Biochemist: The target is Centlein, with this sequence: MASKRKNPSEVTAASRVLVLEEELRSLAEELSQCQEDKEFVWSLWKRLQVANPDLTQAVSLVVEREKQKAEIKD

The starting minibinder is: NEAEKMKKENKKFAKELIKDINELLKLYKEYIKNKGKGESILVKLFKKLKKKHEKLLDMIDSQIDEKKKRIEEIEEEIKKQ

The two are predicted to dock like this:
């Protein structure tokens, strides 16, 4: 306890840093979770294309036809 | 499973995306069975899926960018103390 001889300005700054560090910790956890969400969503698309090569081939044919016939009715 | 770990809003969109993917796969098998009939429906569903997938990724990227910005702001504020 004797080592805690800080002036009022330093005590206020230390308290503010603790609050900011808690918010930073929470945001870091949220960011990590968002990055995992992104990886999962990306993996869904990748699994569709890799696990279903026949669909991928059909999609390629559709994309090429779409490139030539942009006016094909929906 | 892993969709259950996501944030509520992202989870809802991801579940809809999984459902649409399964529907696309079923329609593709029918397309093959019917010798190419239903190509127009398959194209529309694929485009719809692509748009939904891109939209969800954009939403998550915005969430990531927002949090990175906030983190940078807090780190700068700590430096000023």
């Amino acid at each position: 306890m004797a080592s805690k001889r800080k002036n009022p300005s330093e005590v206020t700054a230390a308290s503010r840093v603790l609050v900011l560090e808690e918010e930073l910790r929470s945001l870091a956890e949220e960011l990590s979770q968002c990055q995992e969400d992104k990886e999962f969503v990306w993996s869904l698309w990748k699994r569709l294309q890799v696990a279903n090569p026949d669909l991928t081939q059909a999609v390629s044919l559709v994309v090429e036809r779409e490139k030539q016939k942009a006016e094909i009715k929906d | 499973n892993e969709a259950e770990k996501m944030k509520k809003e992202n989870k809802k969109f991801a579940k809809e995306l999984i459902k649409d993917i399964n529907e696309l796969l079923k329609l593709y098998k029918e397309y093959i069975k019917n010798k190419g009939k239903g190509e127009s429906i398959l194209v529309k569903l694929f485009k719809k899926l692509k748009k939904k997938h891109e939209k969800l990724l954009d939403m998550i990227d915005s969430q990531i960018d927002e949090k990175k910005k906030r983190i940078e702001e807090i780190e700068e504020e700590i430096k000023k103390q």

Structural biologist: The structures, and each change's effect on binding, are computed rather than measured.

Biochemist: What does the binder replacement I74V do?

Structural biologist: I74, in helix 2, rests against target L20, E23 and L24. The replacement is predicted to be neutral, so the baseline, our best design so far, stays. Valine reaches the same residues, which may explain why losing a methyl group is tolerated here.

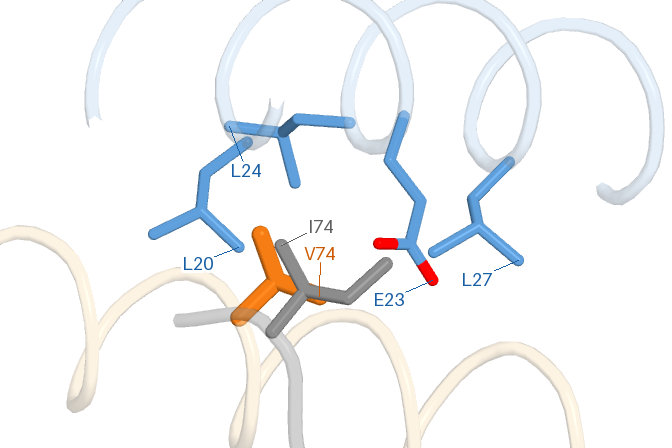
Binder I74V is shown with the old side chain gray, the new one orange, and target L20, E23, L24 and L27 blue. Each close-up shows one of several predicted models, with close polar atoms joined by dashes; the discussion ignores those that don't recur across predictions.

Biochemist: And Y28V+Q81N?

Structural biologist: Y28, in helix 1, hydrogen-bonds to the backbone of target D54 and L55 and lies against both and A58. The terminal Q81 touches target R16 and V17. The pair ranks far worse. Valine loses the hydrogen bonds and L55, while asparagine loses R16. Removing tyrosine's reach and hydroxyl is a plausible cause, but neither replacement appears alone.

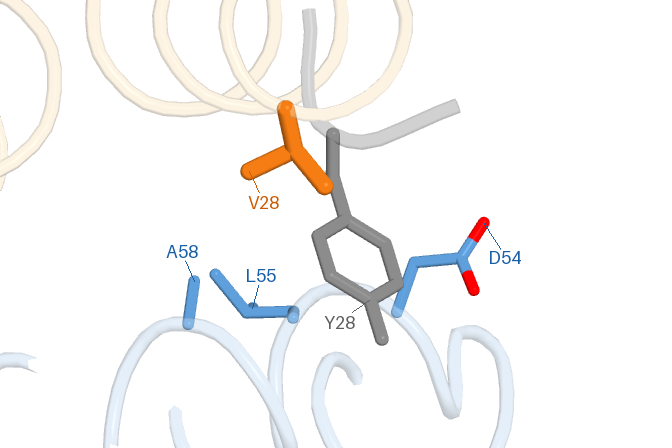
Binder Y28V is shown with target D54, L55 and A58.

Biochemist: What about F46Y?

Structural biologist: F46, in helix 2, sits against target W45 and V59. Predicted affinity is about the same, and the baseline stands. Tyrosine keeps both partners, so its hydroxyl seems to add little.

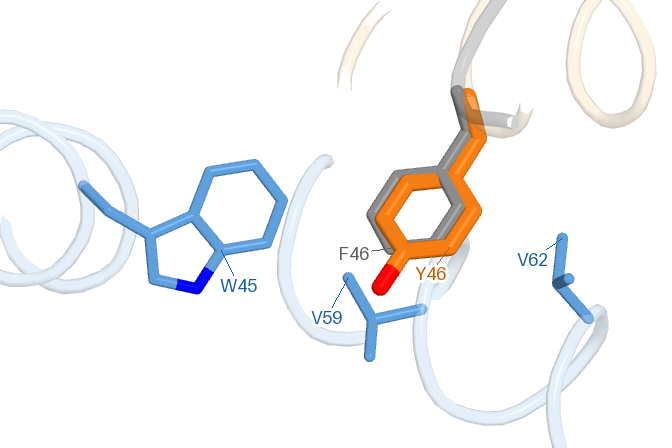
Binder F46Y appears with target W45, V59 and V62.

Biochemist: How does M6L fare?

Structural biologist: M6, in the N-terminal loop, contacts target D37 and F40. This step ranks level with the baseline and is not kept. Leucine only grazes D37, suggesting that methionine's contacts contribute little on their own.

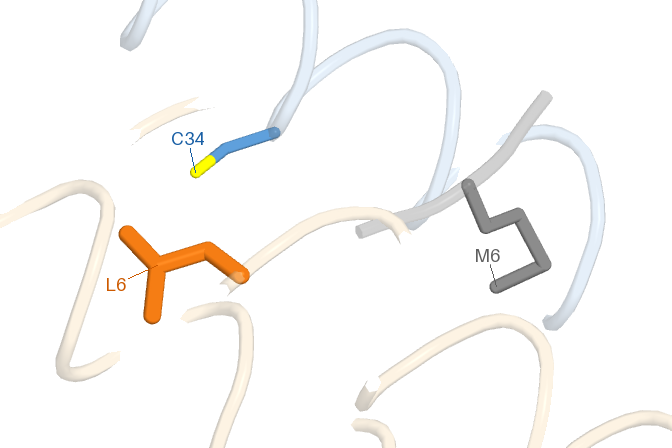
Binder M6L is shown with target C34, the old binder laid onto the new pose.

Biochemist: What happens with F46M+K68I?

Structural biologist: Both sit in helix 2, F46 against target W45 and V59, and K68 against target L31. The result is a better predicted binder and becomes the baseline. Methionine leaves W45 for target A58, V59 and V62, while isoleucine keeps L31. A flexible side chain may fit that aliphatic patch better than a ring, and isoleucine may suit a leucine neighbor better than charged lysine does. The credit cannot be divided.

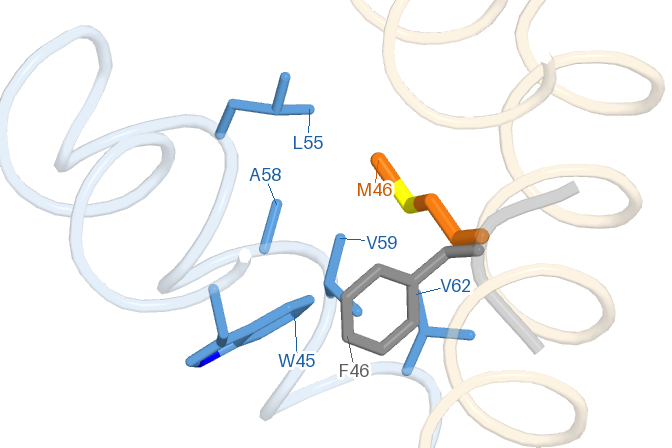
Binder F46M is drawn with target W45, L55, A58, V59 and V62.

Biochemist: From there, what does R70H do?

Structural biologist: R70, in helix 2, forms a salt bridge with target E23 and leans on L27. The replacement is predicted to destabilize the complex greatly. Histidine touches target L20 instead, the pose shifts, and binder E2 and A3 leave target F40. Being shorter and mostly uncharged, histidine probably cannot sustain the bridge.

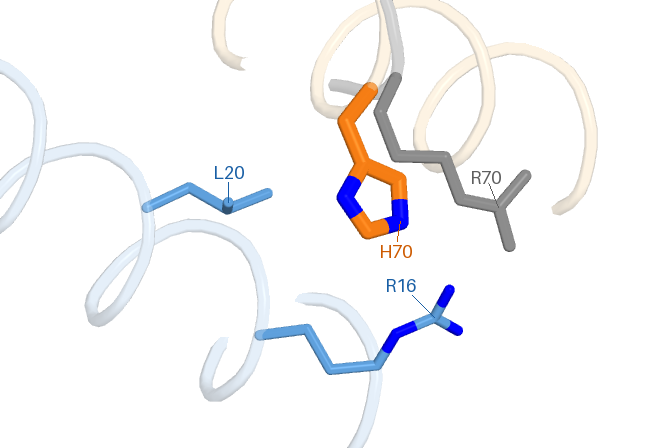
Binder R70H is shown with target R16 and L20, the old binder laid onto the new pose.

Biochemist: And K47L?

Structural biologist: K47, in helix 2, lies against target V62 and makes a salt bridge with E66. Predicted affinity is higher, so K47L joins the baseline. Leucine gives up the bridge but still touches both residues and adds target V63. Covering these valines is apparently worth more than the charge pair.

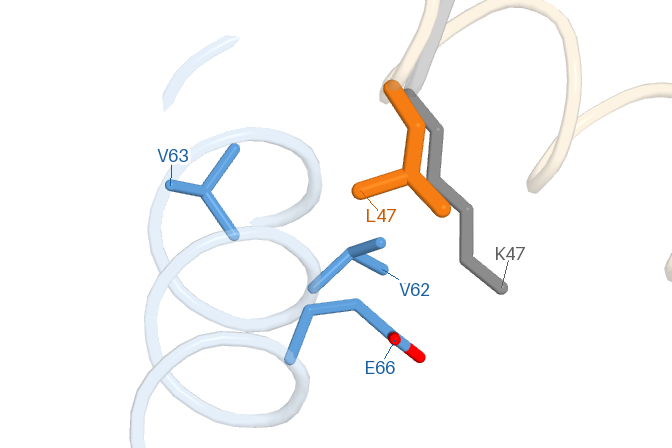
Binder K47L appears with target V62, V63 and E66.

Biochemist: What comes of I64Y?

Structural biologist: I64, in helix 2, nestles among target L31, C34 and Q35. The variant is a far poorer predicted binder. Tyrosine loses Q35, and the binder's N-terminal loop loses contacts with target Q33, D37 and F40. The ring may be too bulky for this spot.

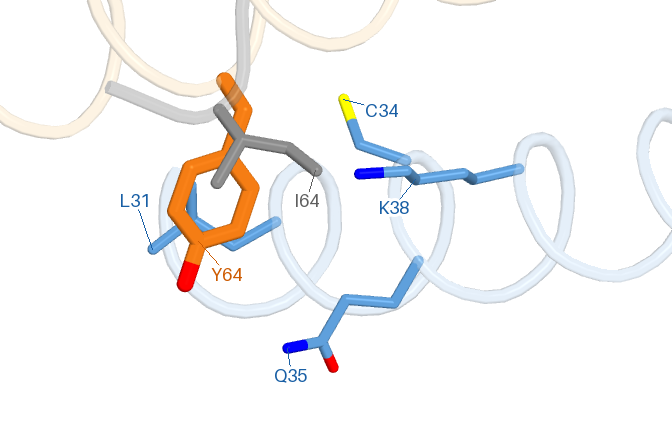
Binder I64Y is shown with target L31, C34, Q35 and K38.

Biochemist: How about K50H?

Structural biologist: K50, in helix 2, touches target V63 in the baseline. This step ranks far worse. The binder adopts a different pose, with histidine against target W42. Lysine's long, flexible chain may provide a fit that a short ring cannot, though the rearrangement obscures the cause.

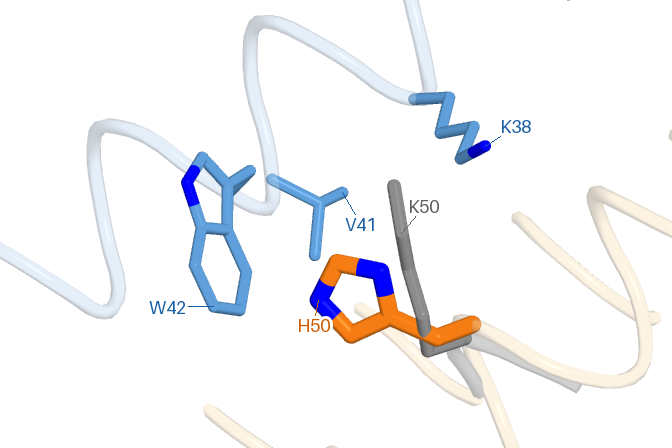
Binder K50H is shown with target K38, V41 and W42, the old binder laid onto the new pose.

Biochemist: What does Q63Y do?

Structural biologist: Q63, in helix 2, only brushes target C34. The replacement is predicted to be deleterious. Tyrosine settles against target E30 and C34 and hydrogen-bonds to E30, but the pose shifts and the binder's N-terminal loop changes partners. The local gain may come at the expense of the wider fit.

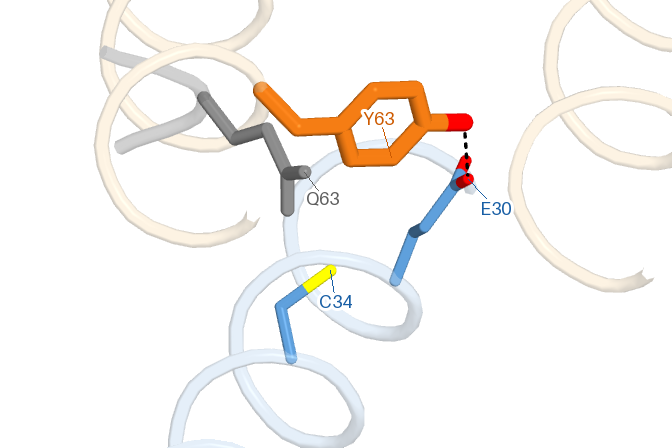
Binder Q63Y is drawn with target E30 and C34.

Biochemist: And N10Y+I78L?

Structural biologist: N10, in helix 1, hydrogen-bonds to target D37, and I78, in helix 2, touches target L20. Predicted affinity is much lower. Yet tyrosine keeps the hydrogen bond, and leucine reaches target V17 and E21 as well as L20, so the local contacts don't explain it. Contacts lost by the N-terminal loop may matter, and either replacement could be responsible.

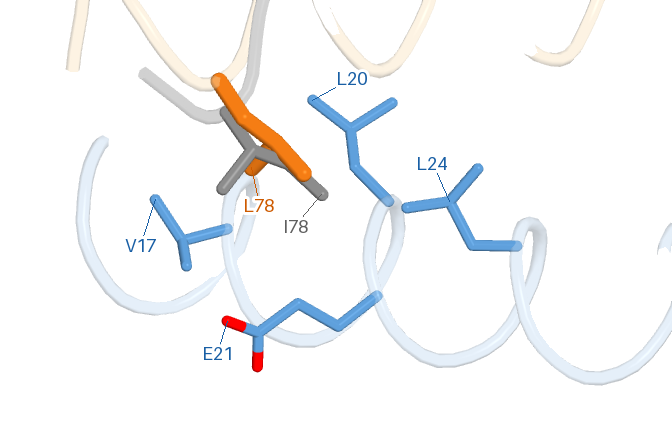
Binder I78L appears with target V17, L20, E21 and L24.

Biochemist: What about K7R?

Structural biologist: K7, in the N-terminal loop, touches target Q33 and C34 and makes a backbone hydrogen bond to D37. The replacement is predicted to be neutral and is not kept. Arginine forms a salt bridge with D37, but C34 and other loop contacts slip away, perhaps cancelling the gain. Similar loop losses accompany I64Y and N10Y+I78L, so they are unlikely to explain those outcomes alone.

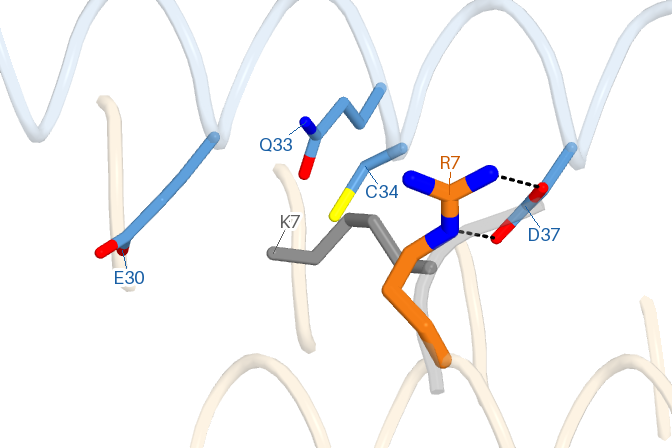
Binder K7R is shown with target E30, Q33, C34 and D37.

Biochemist: How does I74V fare on the current baseline?

Structural biologist: I74 still rests against target L20, E23 and L24. This time the variant ranks far worse. No reliable pose emerges, so contacts cannot supply a reason. A replacement tolerated in the starting design need not be tolerated alongside F46M, K47L and K68I.

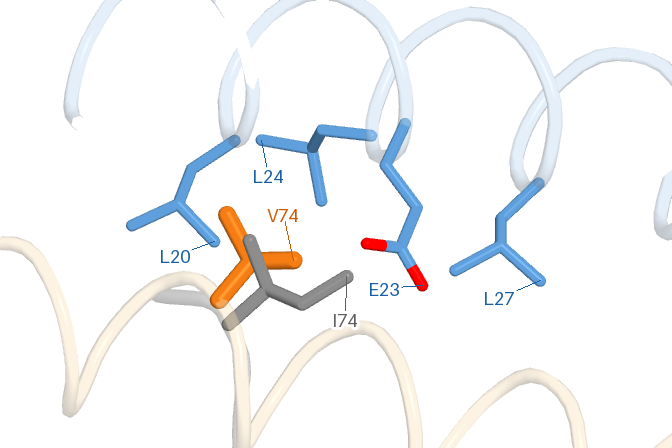
Binder I74V is shown with target L20, E23, L24 and L27, the variant laid onto the earlier design's pose.

Biochemist: And R70H on this baseline?

Structural biologist: R70 still pairs with target E23 and lies along L27. The replacement is again predicted to be strongly deleterious. Histidine meets target L20 in a different pose, supporting the idea that arginine helps hold helix 2 in register.

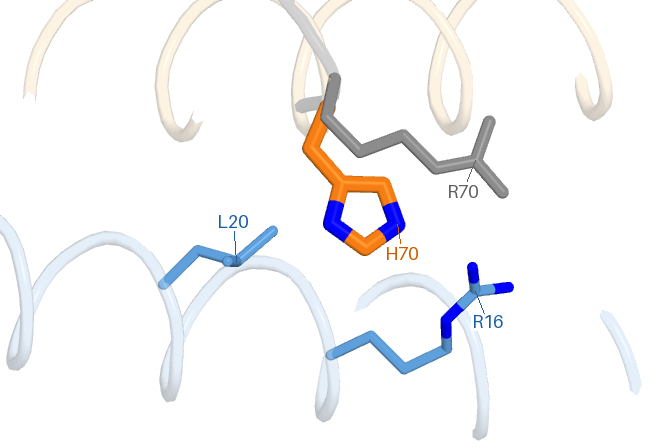
Binder R70H appears with target R16 and L20, the old binder laid onto the new pose.

Biochemist: What happens with A3M?

Structural biologist: A3, in the N-terminal loop, sits against target F40. The variant is a poorer predicted binder. Methionine contacts target E30 instead, and its loop neighbors lose contacts with target Q33, D37 and F40. The larger side chain may not fit where alanine does.

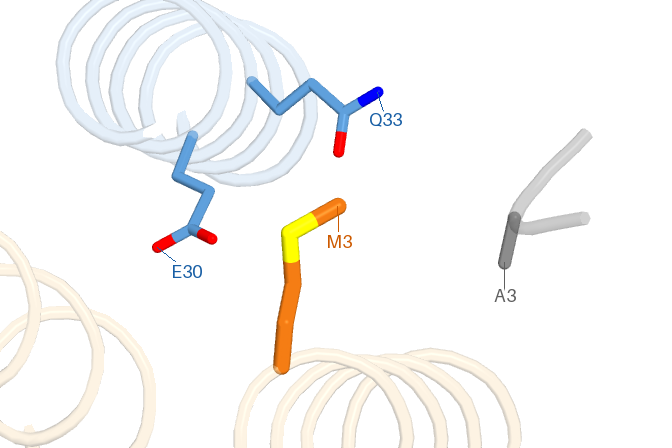
Binder A3M is shown with target E30 and Q33, the old binder laid onto the new pose.

Biochemist: What about Y31F+M46F?

Structural biologist: Y31, in helix 1, has no consistent target contact, while M46 covers target A58, V59 and V62. The pair is predicted to destabilize the complex. Binder F31 also lacks a steady partner, and F46 returns to target W45 and V59. Binder L47 loses target E66, and binder K50 loses target V63. This suggests that methionine suits position 46 better, although Y31F could contribute.

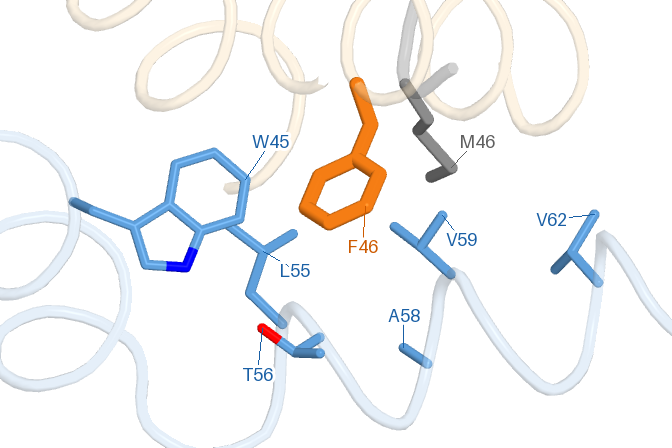
Binder M46F is drawn with target W45, L55, T56, A58, V59 and V62.

Biochemist: And I71M?

Structural biologist: I71, in helix 2, contacts target L24 and L27. Predicted affinity is essentially unchanged, and the baseline stays. Methionine keeps both and adds target A28, while binder K67 loses target L31. Either nonpolar side chain seems to serve.

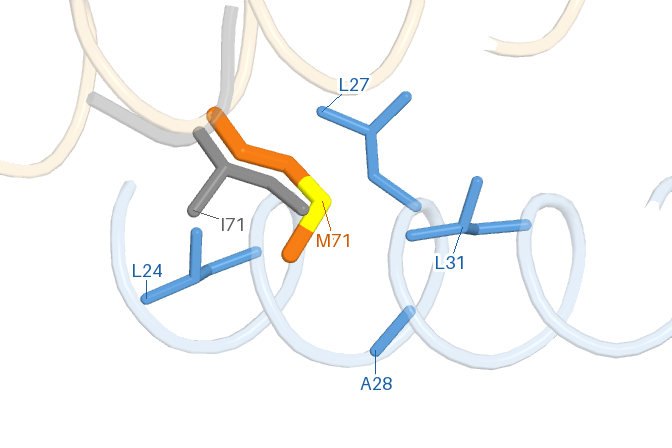
Binder I71M appears with target L24, L27, A28 and L31.

Biochemist: Which design is best overall?

Structural biologist: The one carrying F46M+K47L+K68I, which ranks better than the start and has a confidently predicted interface: NEAEKMKKENKKFAKELIKDINELLKLYKEYIKNKGKGESILVKLMLKLKKKHEKLLDMIDSQIDEKIKRIEEIEEEIKKQ

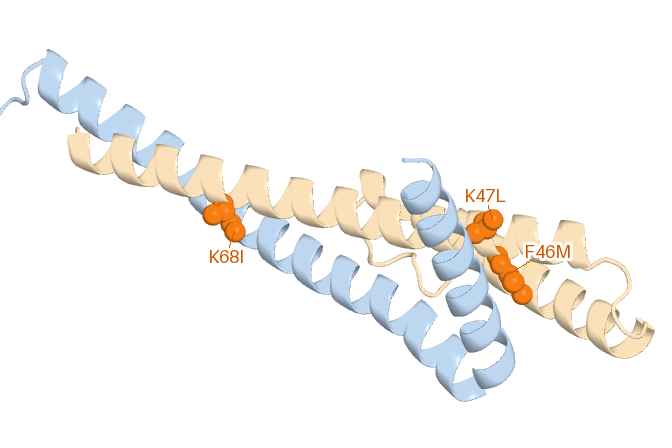
The final complex is shown with the target pale blue, the binder pale orange, and side chains that differ from the start as orange spheres.

Biochemist: So what does this target want from a binder?

Structural biologist: The predictions favor a long strip of aliphatic side chains along its helices. Around target A58, V59, V62 and V63, they favor leucine at binder position 47, even at the cost of a salt bridge, and probably methionine at 46. Along the target stretch from L20 to C34, they favor isoleucine at binder positions 64 and 74 and accept isoleucine or methionine at 71. Isoleucine at 68 fits the pattern, though its own effect is never isolated.

Among polar contacts, they favor keeping binder R70 opposite target E23. They also favor retaining binder K50 and the small A3 and, less certainly because the evidence comes from pairs, Y28, Q81, N10 and I78.

They disfavor tyrosine at binder positions 63 and 64, histidine at 50 and 70, and valine at 74 in the improved design. Extra local contacts are not enough: the designs with higher predicted affinity match the target's nonpolar patches while preserving the overall pose.